# Editing a minibinder against the flagellar chaperone FliS

The target was FliS, a flagellar secretion chaperone from Hydrogenibacillus.

Target sequence: MYGGAMQYRMNQVLTAPPEELVLLLYDAAIKSGRQAVRAIAERDFAAANDRLIHMQEVLAALIRGLDLERPPARELYQLYDFMTRHLIAANLKKDAQNVQDVLALLEDLRETWAQAIRLARAEGAADRAAAPDDRRA

Starting minibinder, 71 residues: MSIKEYSKRFKEILEKNGFDENSPEYQELLEAYDKQIEYAKNNAKDLSTKERKKAFKVIYGVDDDDFDDDD

The site was mostly helical. The binder's first two helices lay against a FliS surface where hydrophobic residues such as Leu79, Phe82, Leu105 and Leu109 sat beside the acidic Asp101, Asp108 and Glu111. Its third helix met the target's N-terminal region and the area around FliS Val58.

Every structure here was a prediction, and computation rather than experiment decided whether an edit strengthened binding, weakened it or left it alone. Each round started from the best design so far, and all edits refer to binder positions.

## Round 1: R52Y/Y60W

Both edits fell in helix 3. Binder Arg52 hydrogen-bonded to the backbone of FliS Val13 and Ala16 and touched Leu14, while binder Tyr60 rested against FliS Arg9.

The variant ranked worse than the starting design and was dropped. It could not be placed reliably on the target. Tyrosine cannot reproduce arginine's array of hydrogen-bond donors, a plausible cost, but the bulkier tryptophan may also have contributed.

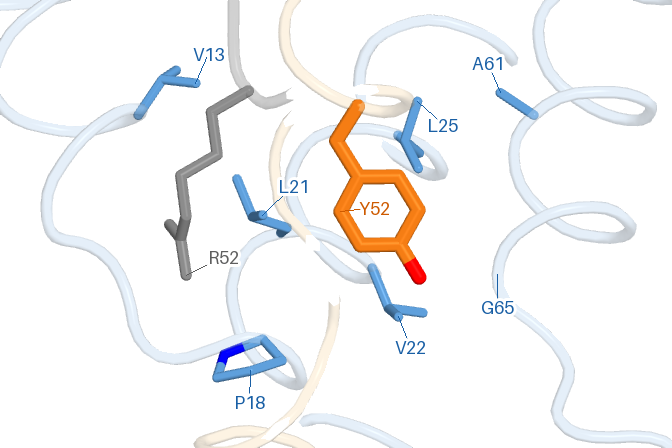
R52Y is overlaid on the earlier pose near FliS Val13, Pro18 and Leu21, with the old side chain gray, the new one orange and target residues blue. Throughout, dashed lines are the polar contacts of just the one model drawn; the description keeps to bonds found in a majority of the models.

## Round 2: N17Y/Y39D

Asn17, in the binder's first helix, touched FliS His86. Tyr39, in its second, lay against a patch formed by FliS Leu66, Pro72, Ala73, Leu76 and Trp113.

This pair underperformed in silico and was set aside, with no dependable model of the complex. Replacing an aromatic ring with a charge on so hydrophobic a patch was probably unfavorable, although its effect could not be separated from that of N17Y.

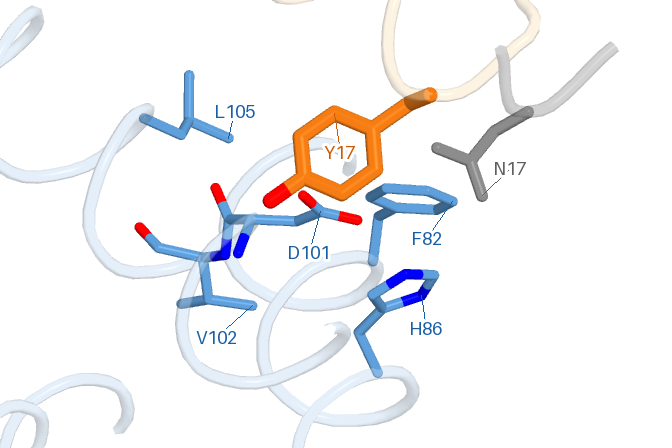
N17Y is shown with FliS Phe82, His86 and Asp101.

## Round 3: K53M/F56Y

In helix 3, binder Lys53 contacted FliS Met10, and binder Phe56 sat among FliS Met6, Arg9, Met10 and Val13.

The ranking hardly moved, so the starting design stayed. Both edits preserved much of the original side-chain shape, which might explain the tie, but the variant's placement was too uncertain to show whether the contacts survived.

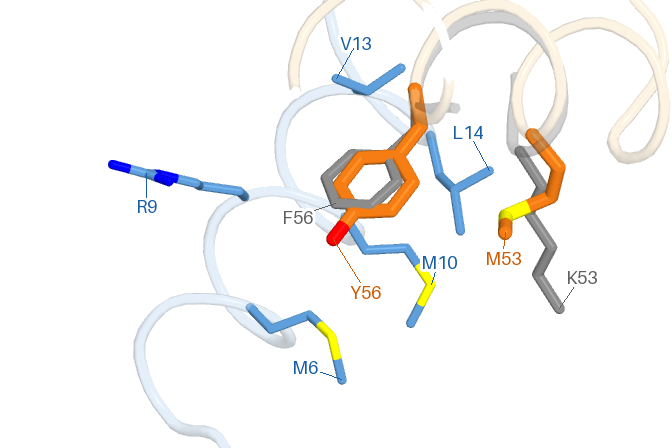
K53M and F56Y appear beside FliS Met6, Arg9, Met10 and Val13.

## Round 4: Y6K

Tyr6, in the binder's first helix, leaned against FliS Glu111. With lysine there, the modelled interaction got stronger, and the variant became the best design so far.

Lys6 formed a salt bridge with FliS Glu111, hydrogen-bonded to Thr112 and lay along Asp108. Elsewhere, binder Leu29, Ile37 and Asp46 gained contacts with FliS Phe82, Thr112 and Pro18, respectively. Because the edit came alone, the gain could be assigned to it. A flexible, positively charged side chain probably suited this acidic stretch better than a neutral ring.

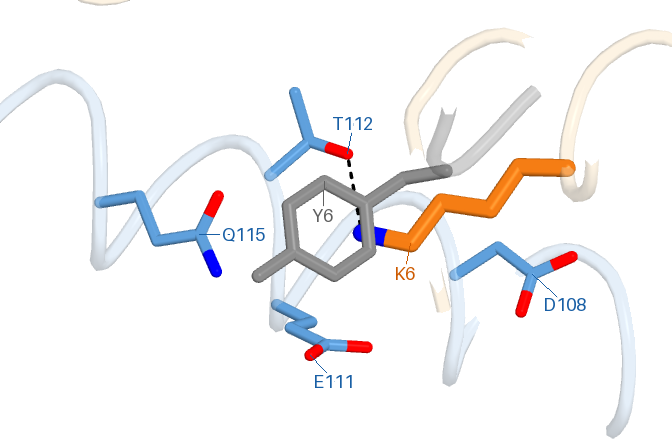
Y6K is shown with FliS Asp108, Glu111 and Thr112.

## Round 5: F10M

Binder Phe10, also in helix 1, nestled against FliS Leu79 and Leu105. Methionine performed about equally in silico and was not adopted.

It reached the same leucines, suggesting that either hydrophobic side chain could cover them. Binder Tyr33 picked up a contact with FliS Asp108, while binder Phe67 lost one with FliS Tyr2.

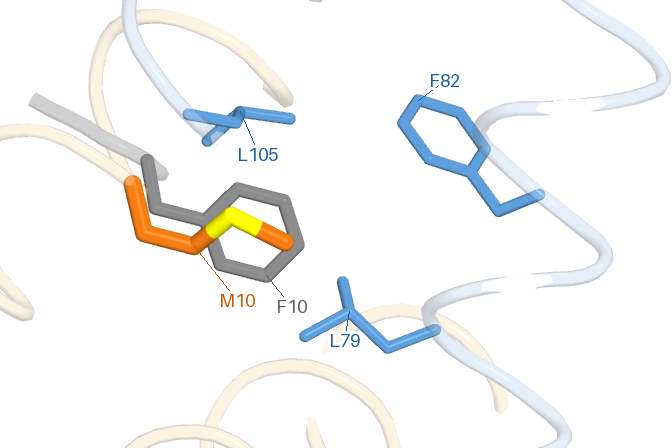
F10M appears against FliS Leu79, Phe82 and Leu105.

## Round 6: E25D/D71L

Binder Glu25, in helix 2, formed a salt bridge with FliS Arg85. Asp71, the binder's last residue, had no lasting contact with the target.

Predicted binding was essentially unchanged, and neither edit was kept. The shorter Asp25 gave up the salt bridge and only grazed FliS Gln78, while Leu71 found no partner. The bridge may have been worth little, or contact shifts elsewhere may have offset its loss.

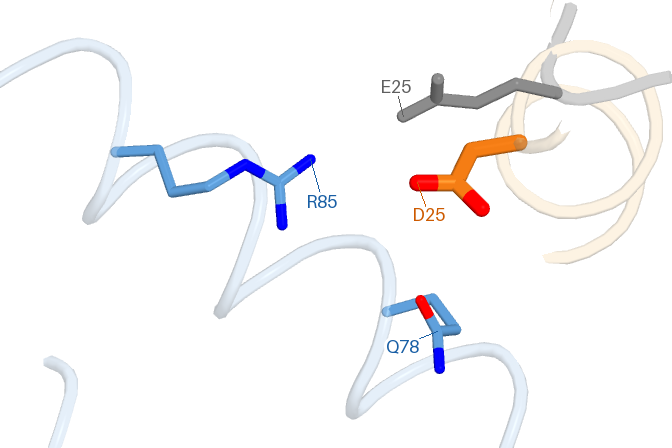
E25D is shown near FliS Gln78 and Arg85.

## Round 7: V58R/D68Y

The binder's Val58, in helix 3, sat against Glu57 and Val58 of FliS. Asp68, in the binder's tail, had no regular partner.

The design ranked worse and was discarded, and its position on FliS was uncertain. A long, charged arginine may have fitted poorly where a compact valine had been, even with a glutamate nearby, but the tail edit could not be excluded as a cause.

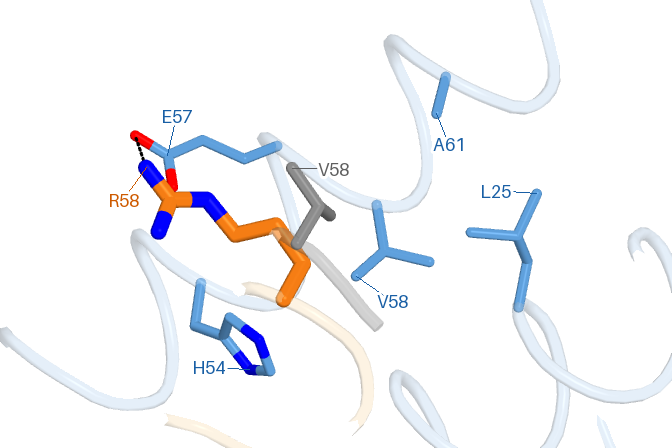
V58R appears among FliS His54, Glu57, Val58 and Ala61.

## Round 8: D69R

Asp69, another residue of the binder's tail, made no persistent contact with FliS. Reversing its charge left the ranking about where it was, and the edit was not retained. Arg69 did not engage the target either, which probably explains why its charge mattered so little.

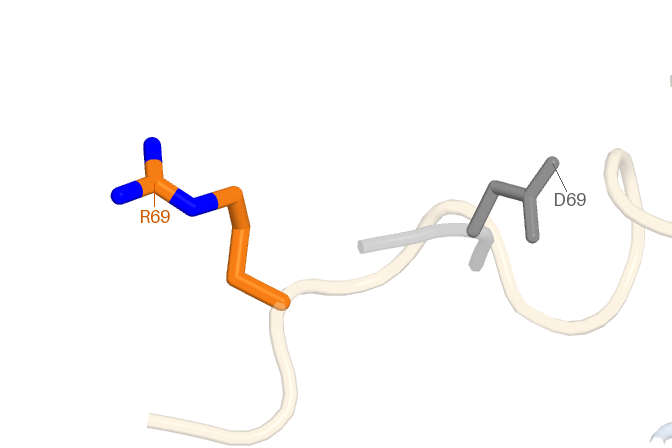
D69R is shown with the old binder overlaid on the new pose and no target residue close enough to draw.

## Round 9: E28D/D66W

Binder Glu28, in helix 2, brushed FliS Gln78, while Asp66 in the tail had no settled contact. The variant came out level with the best design so far and did not replace it.

Asp28 remained at the margin. Trp66 reached FliS Tyr2, Met6 and Met10, but neighboring binder Phe67 lost its contact with Tyr2. One aromatic group may simply have displaced another, so new contacts need not mean a net gain.

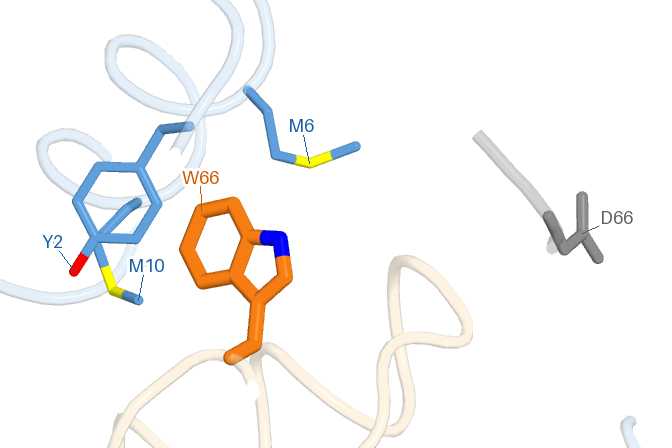
D66W is shown near FliS Tyr2, Met6 and Met10, with the old binder overlaid on the new pose.

## Round 10: R52Q/D71S

Binder Arg52 held the backbone of FliS Val13 and Ala16 through hydrogen bonds and lay against Leu14 and Leu21. The binder's terminal Asp71 was unengaged.

The edited design underperformed in silico and was rejected, without a trustworthy placement. Since position 71 had no steady contact, R52Q was the likelier cause. Glutamine can donate hydrogen bonds, but it lacks arginine's reach and charge.

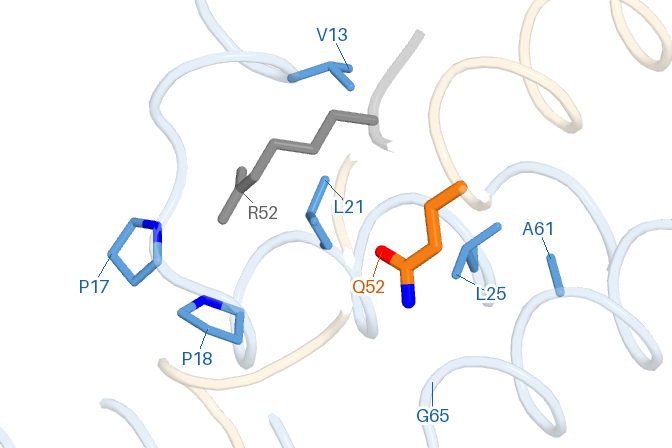
R52Q is overlaid on the earlier pose near FliS Val13, Pro17, Pro18 and Leu21.

## Round 11: D46E/F67Y

Binder Asp46, in the loop between helices 2 and 3, touched FliS Pro18. In the tail, binder Phe67 contacted FliS Tyr2 and Met6.

The modelled interaction was about as strong as before, and the edits were left behind. Glu46 only skimmed Pro18, and Tyr67 had no stable contact, suggesting that neither original side-chain contact contributed much.

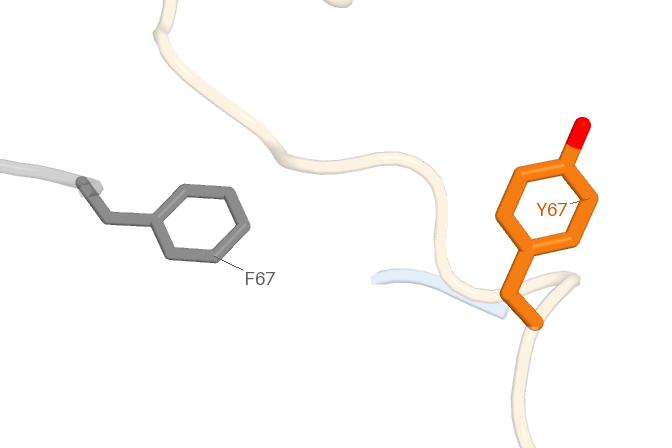
F67Y is shown with the old binder overlaid on the new pose and no target residue within drawing range.

## Round 12: D63S/F67Y

Here the same edit of binder Phe67, which touched FliS Tyr2 and Met6, was paired with one at Asp63, a binder loop residue without a consistent partner.

Again the ranking held steady, and nothing was carried forward. Ser63 stayed unengaged, and Tyr67 made only glancing contact with FliS Tyr2 and Met10, as might be expected of a loosely held tail.

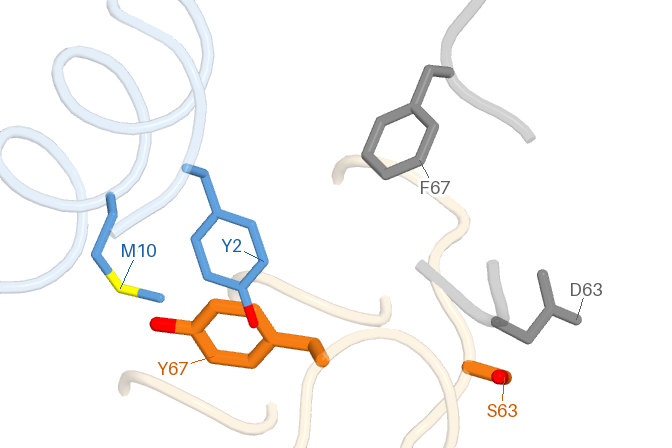
D63S and F67Y appear with FliS Tyr2 and Met10, with the old binder overlaid on the new pose.

## Round 13: F19Y/K45F

Binder Phe19, in the loop after helix 1, rested on FliS Phe82. Binder Lys45, in the next loop, hydrogen-bonded to the backbone of FliS Arg64 and, through its own backbone, to Gly65.

The modelled interface improved, and both edits joined Y6K. Tyr19 kept the Phe82 contact and added a hydrogen bond to FliS Arg85. Phe45 settled among FliS Leu21, Val22, Leu25, Leu62 and Gly65. Binder Asp46 took over the backbone bond to Gly65, and binder Leu47 came against FliS Arg64 and Gly65.

Burying a ring in this hydrophobic pocket while preserving a backbone bond was a plausible source of the gain, though neither edit was tested alone.

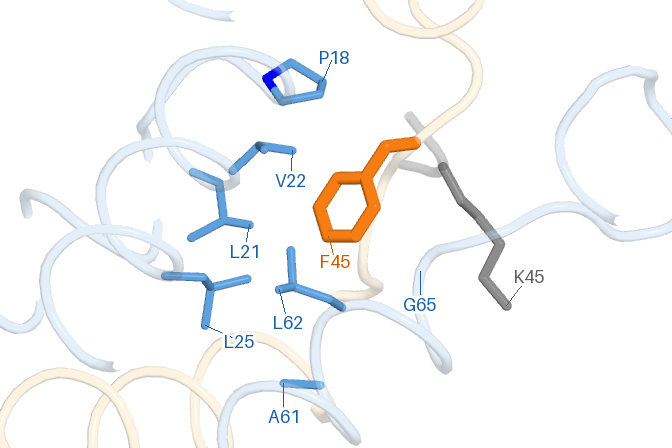
K45F is shown among FliS Leu21, Val22, Leu25, Leu62 and Gly65.

## Round 14: Q36F/N43L

Binder Gln36, in helix 2, lay against FliS Leu109, Thr112 and Trp113. In the following loop, binder Asn43 only just reached FliS Pro18 and Glu19.

This variant outperformed the best design so far in silico and took its place. Phe36 kept the glutamine's partners and added FliS Leu76. Leu43 occupied the patch of FliS Leu66, Pro72, Ala73, Leu76 and Trp113 originally covered by binder Tyr39, which now lost contact with Leu66. A close approach of like charges, binder Glu31 and FliS Glu75, also disappeared.

Together, the two nonpolar side chains probably covered this greasy surface better, but their individual shares were unknown.

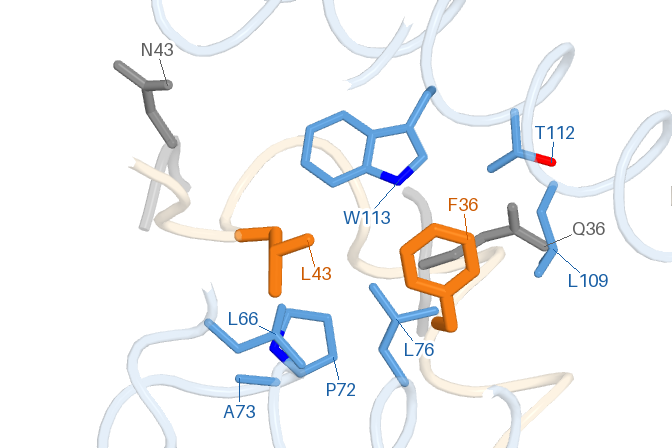
Q36F and N43L appear with FliS Leu66, Leu76, Leu109 and Trp113.

## Round 15: E28L/R52K

Binder Glu28 made slight contact with FliS Gln78, and binder Arg52 still bonded to the backbone of FliS Val13 and Ala16. With both replaced, the modelled interaction got weaker, so the pair was dropped.

Leu28 sat more fully against Gln78. Lys52 still touched FliS Leu14 and Leu21, but bonded to the backbone of Leu14 in place of arginine's partners. Positive charge alone apparently could not replace the forked guanidinium group, although E28L may have shared in the loss.

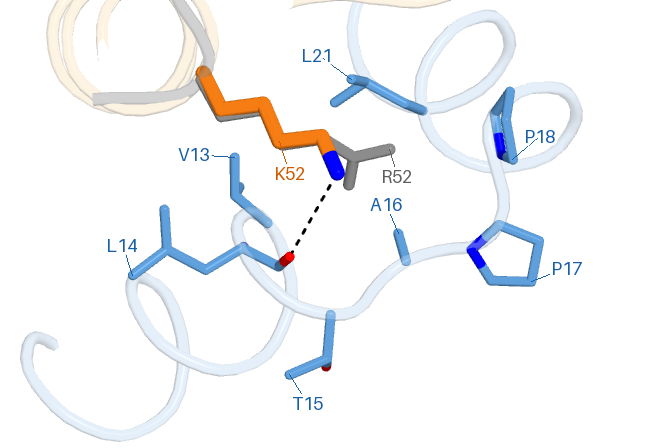
R52K is shown beside FliS Val13, Leu14, Ala16 and Leu21.

## Round 16: Y33F/Y39N

In helix 2, binder Tyr33 contacted FliS Leu79 and Leu109, while binder Tyr39 by now touched only FliS Pro72.

The pair ranked better and was kept. Phe33 added FliS Leu105 to its partners, and Asn39 retained Pro72. Binder Phe36 and Ile59 lost contact with FliS Trp113 and Ala28, respectively.

Removing a hydroxyl from among leucines may have helped, though the edits were not separated. A polar residue at position 39 had been part of a losing pair in round 2. Here it was perhaps tolerated because asparagine is neutral and binder Leu43 had taken over the hydrophobic patch.

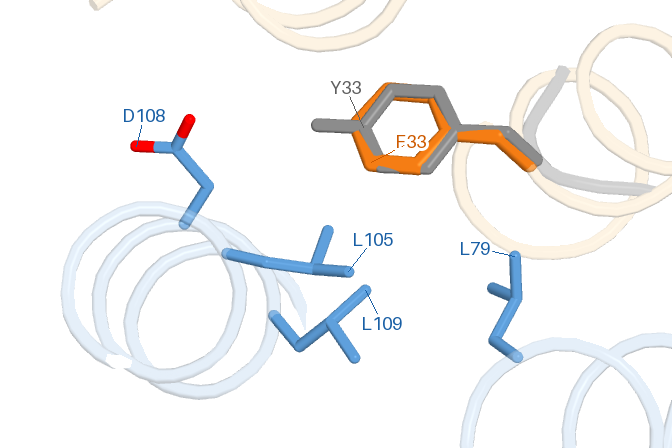
Y33F appears with FliS Leu79, Leu105 and Leu109.

## The final design

The best design overall carried Y6K/F19Y/Y33F/Q36F/Y39N/N43L/K45F. It ranked far better than the start, and its interface was predicted with confidence.

Final sequence: MSIKEKSKRFKEILEKNGYDENSPEYQELLEAFDKFIENAKNLAFDLSTKERKKAFKVIYGVDDDDFDDDD

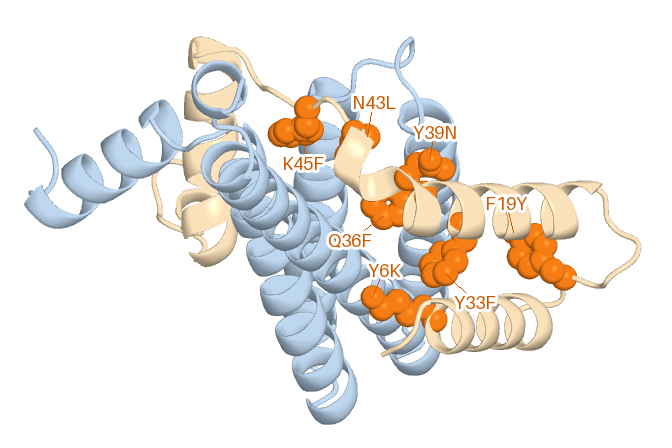
The final complex is shown with FliS pale blue, the binder pale orange and side chains that differ from the start as orange spheres.

## What FliS wants from a binder

The predictions favored nonpolar side chains on the target's hydrophobic surfaces. Binder Phe10, Phe33 and Phe36 covered the run of FliS Leu76, Leu79, Leu105 and Leu109, with methionine serving about as well at position 10. Binder Leu43 covered the patch around FliS Leu66 and Trp113, and binder Phe45 filled the pocket by FliS Leu21, Val22 and Leu62. Most of this evidence came from paired edits.

Among polar contacts, the predictions favored lysine at binder position 6, facing FliS Asp108 and Glu111, and arginine at position 52, bonded to the backbone of FliS Val13 and Ala16.

They argued against replacing that arginine with tyrosine, glutamine or lysine, and against putting a charge in place of binder Val58, or of Tyr39 while it covered the hydrophobic patch, though each of these changes came with a second edit. Changes to the binder's tail brought no predicted gain, even when they added contacts.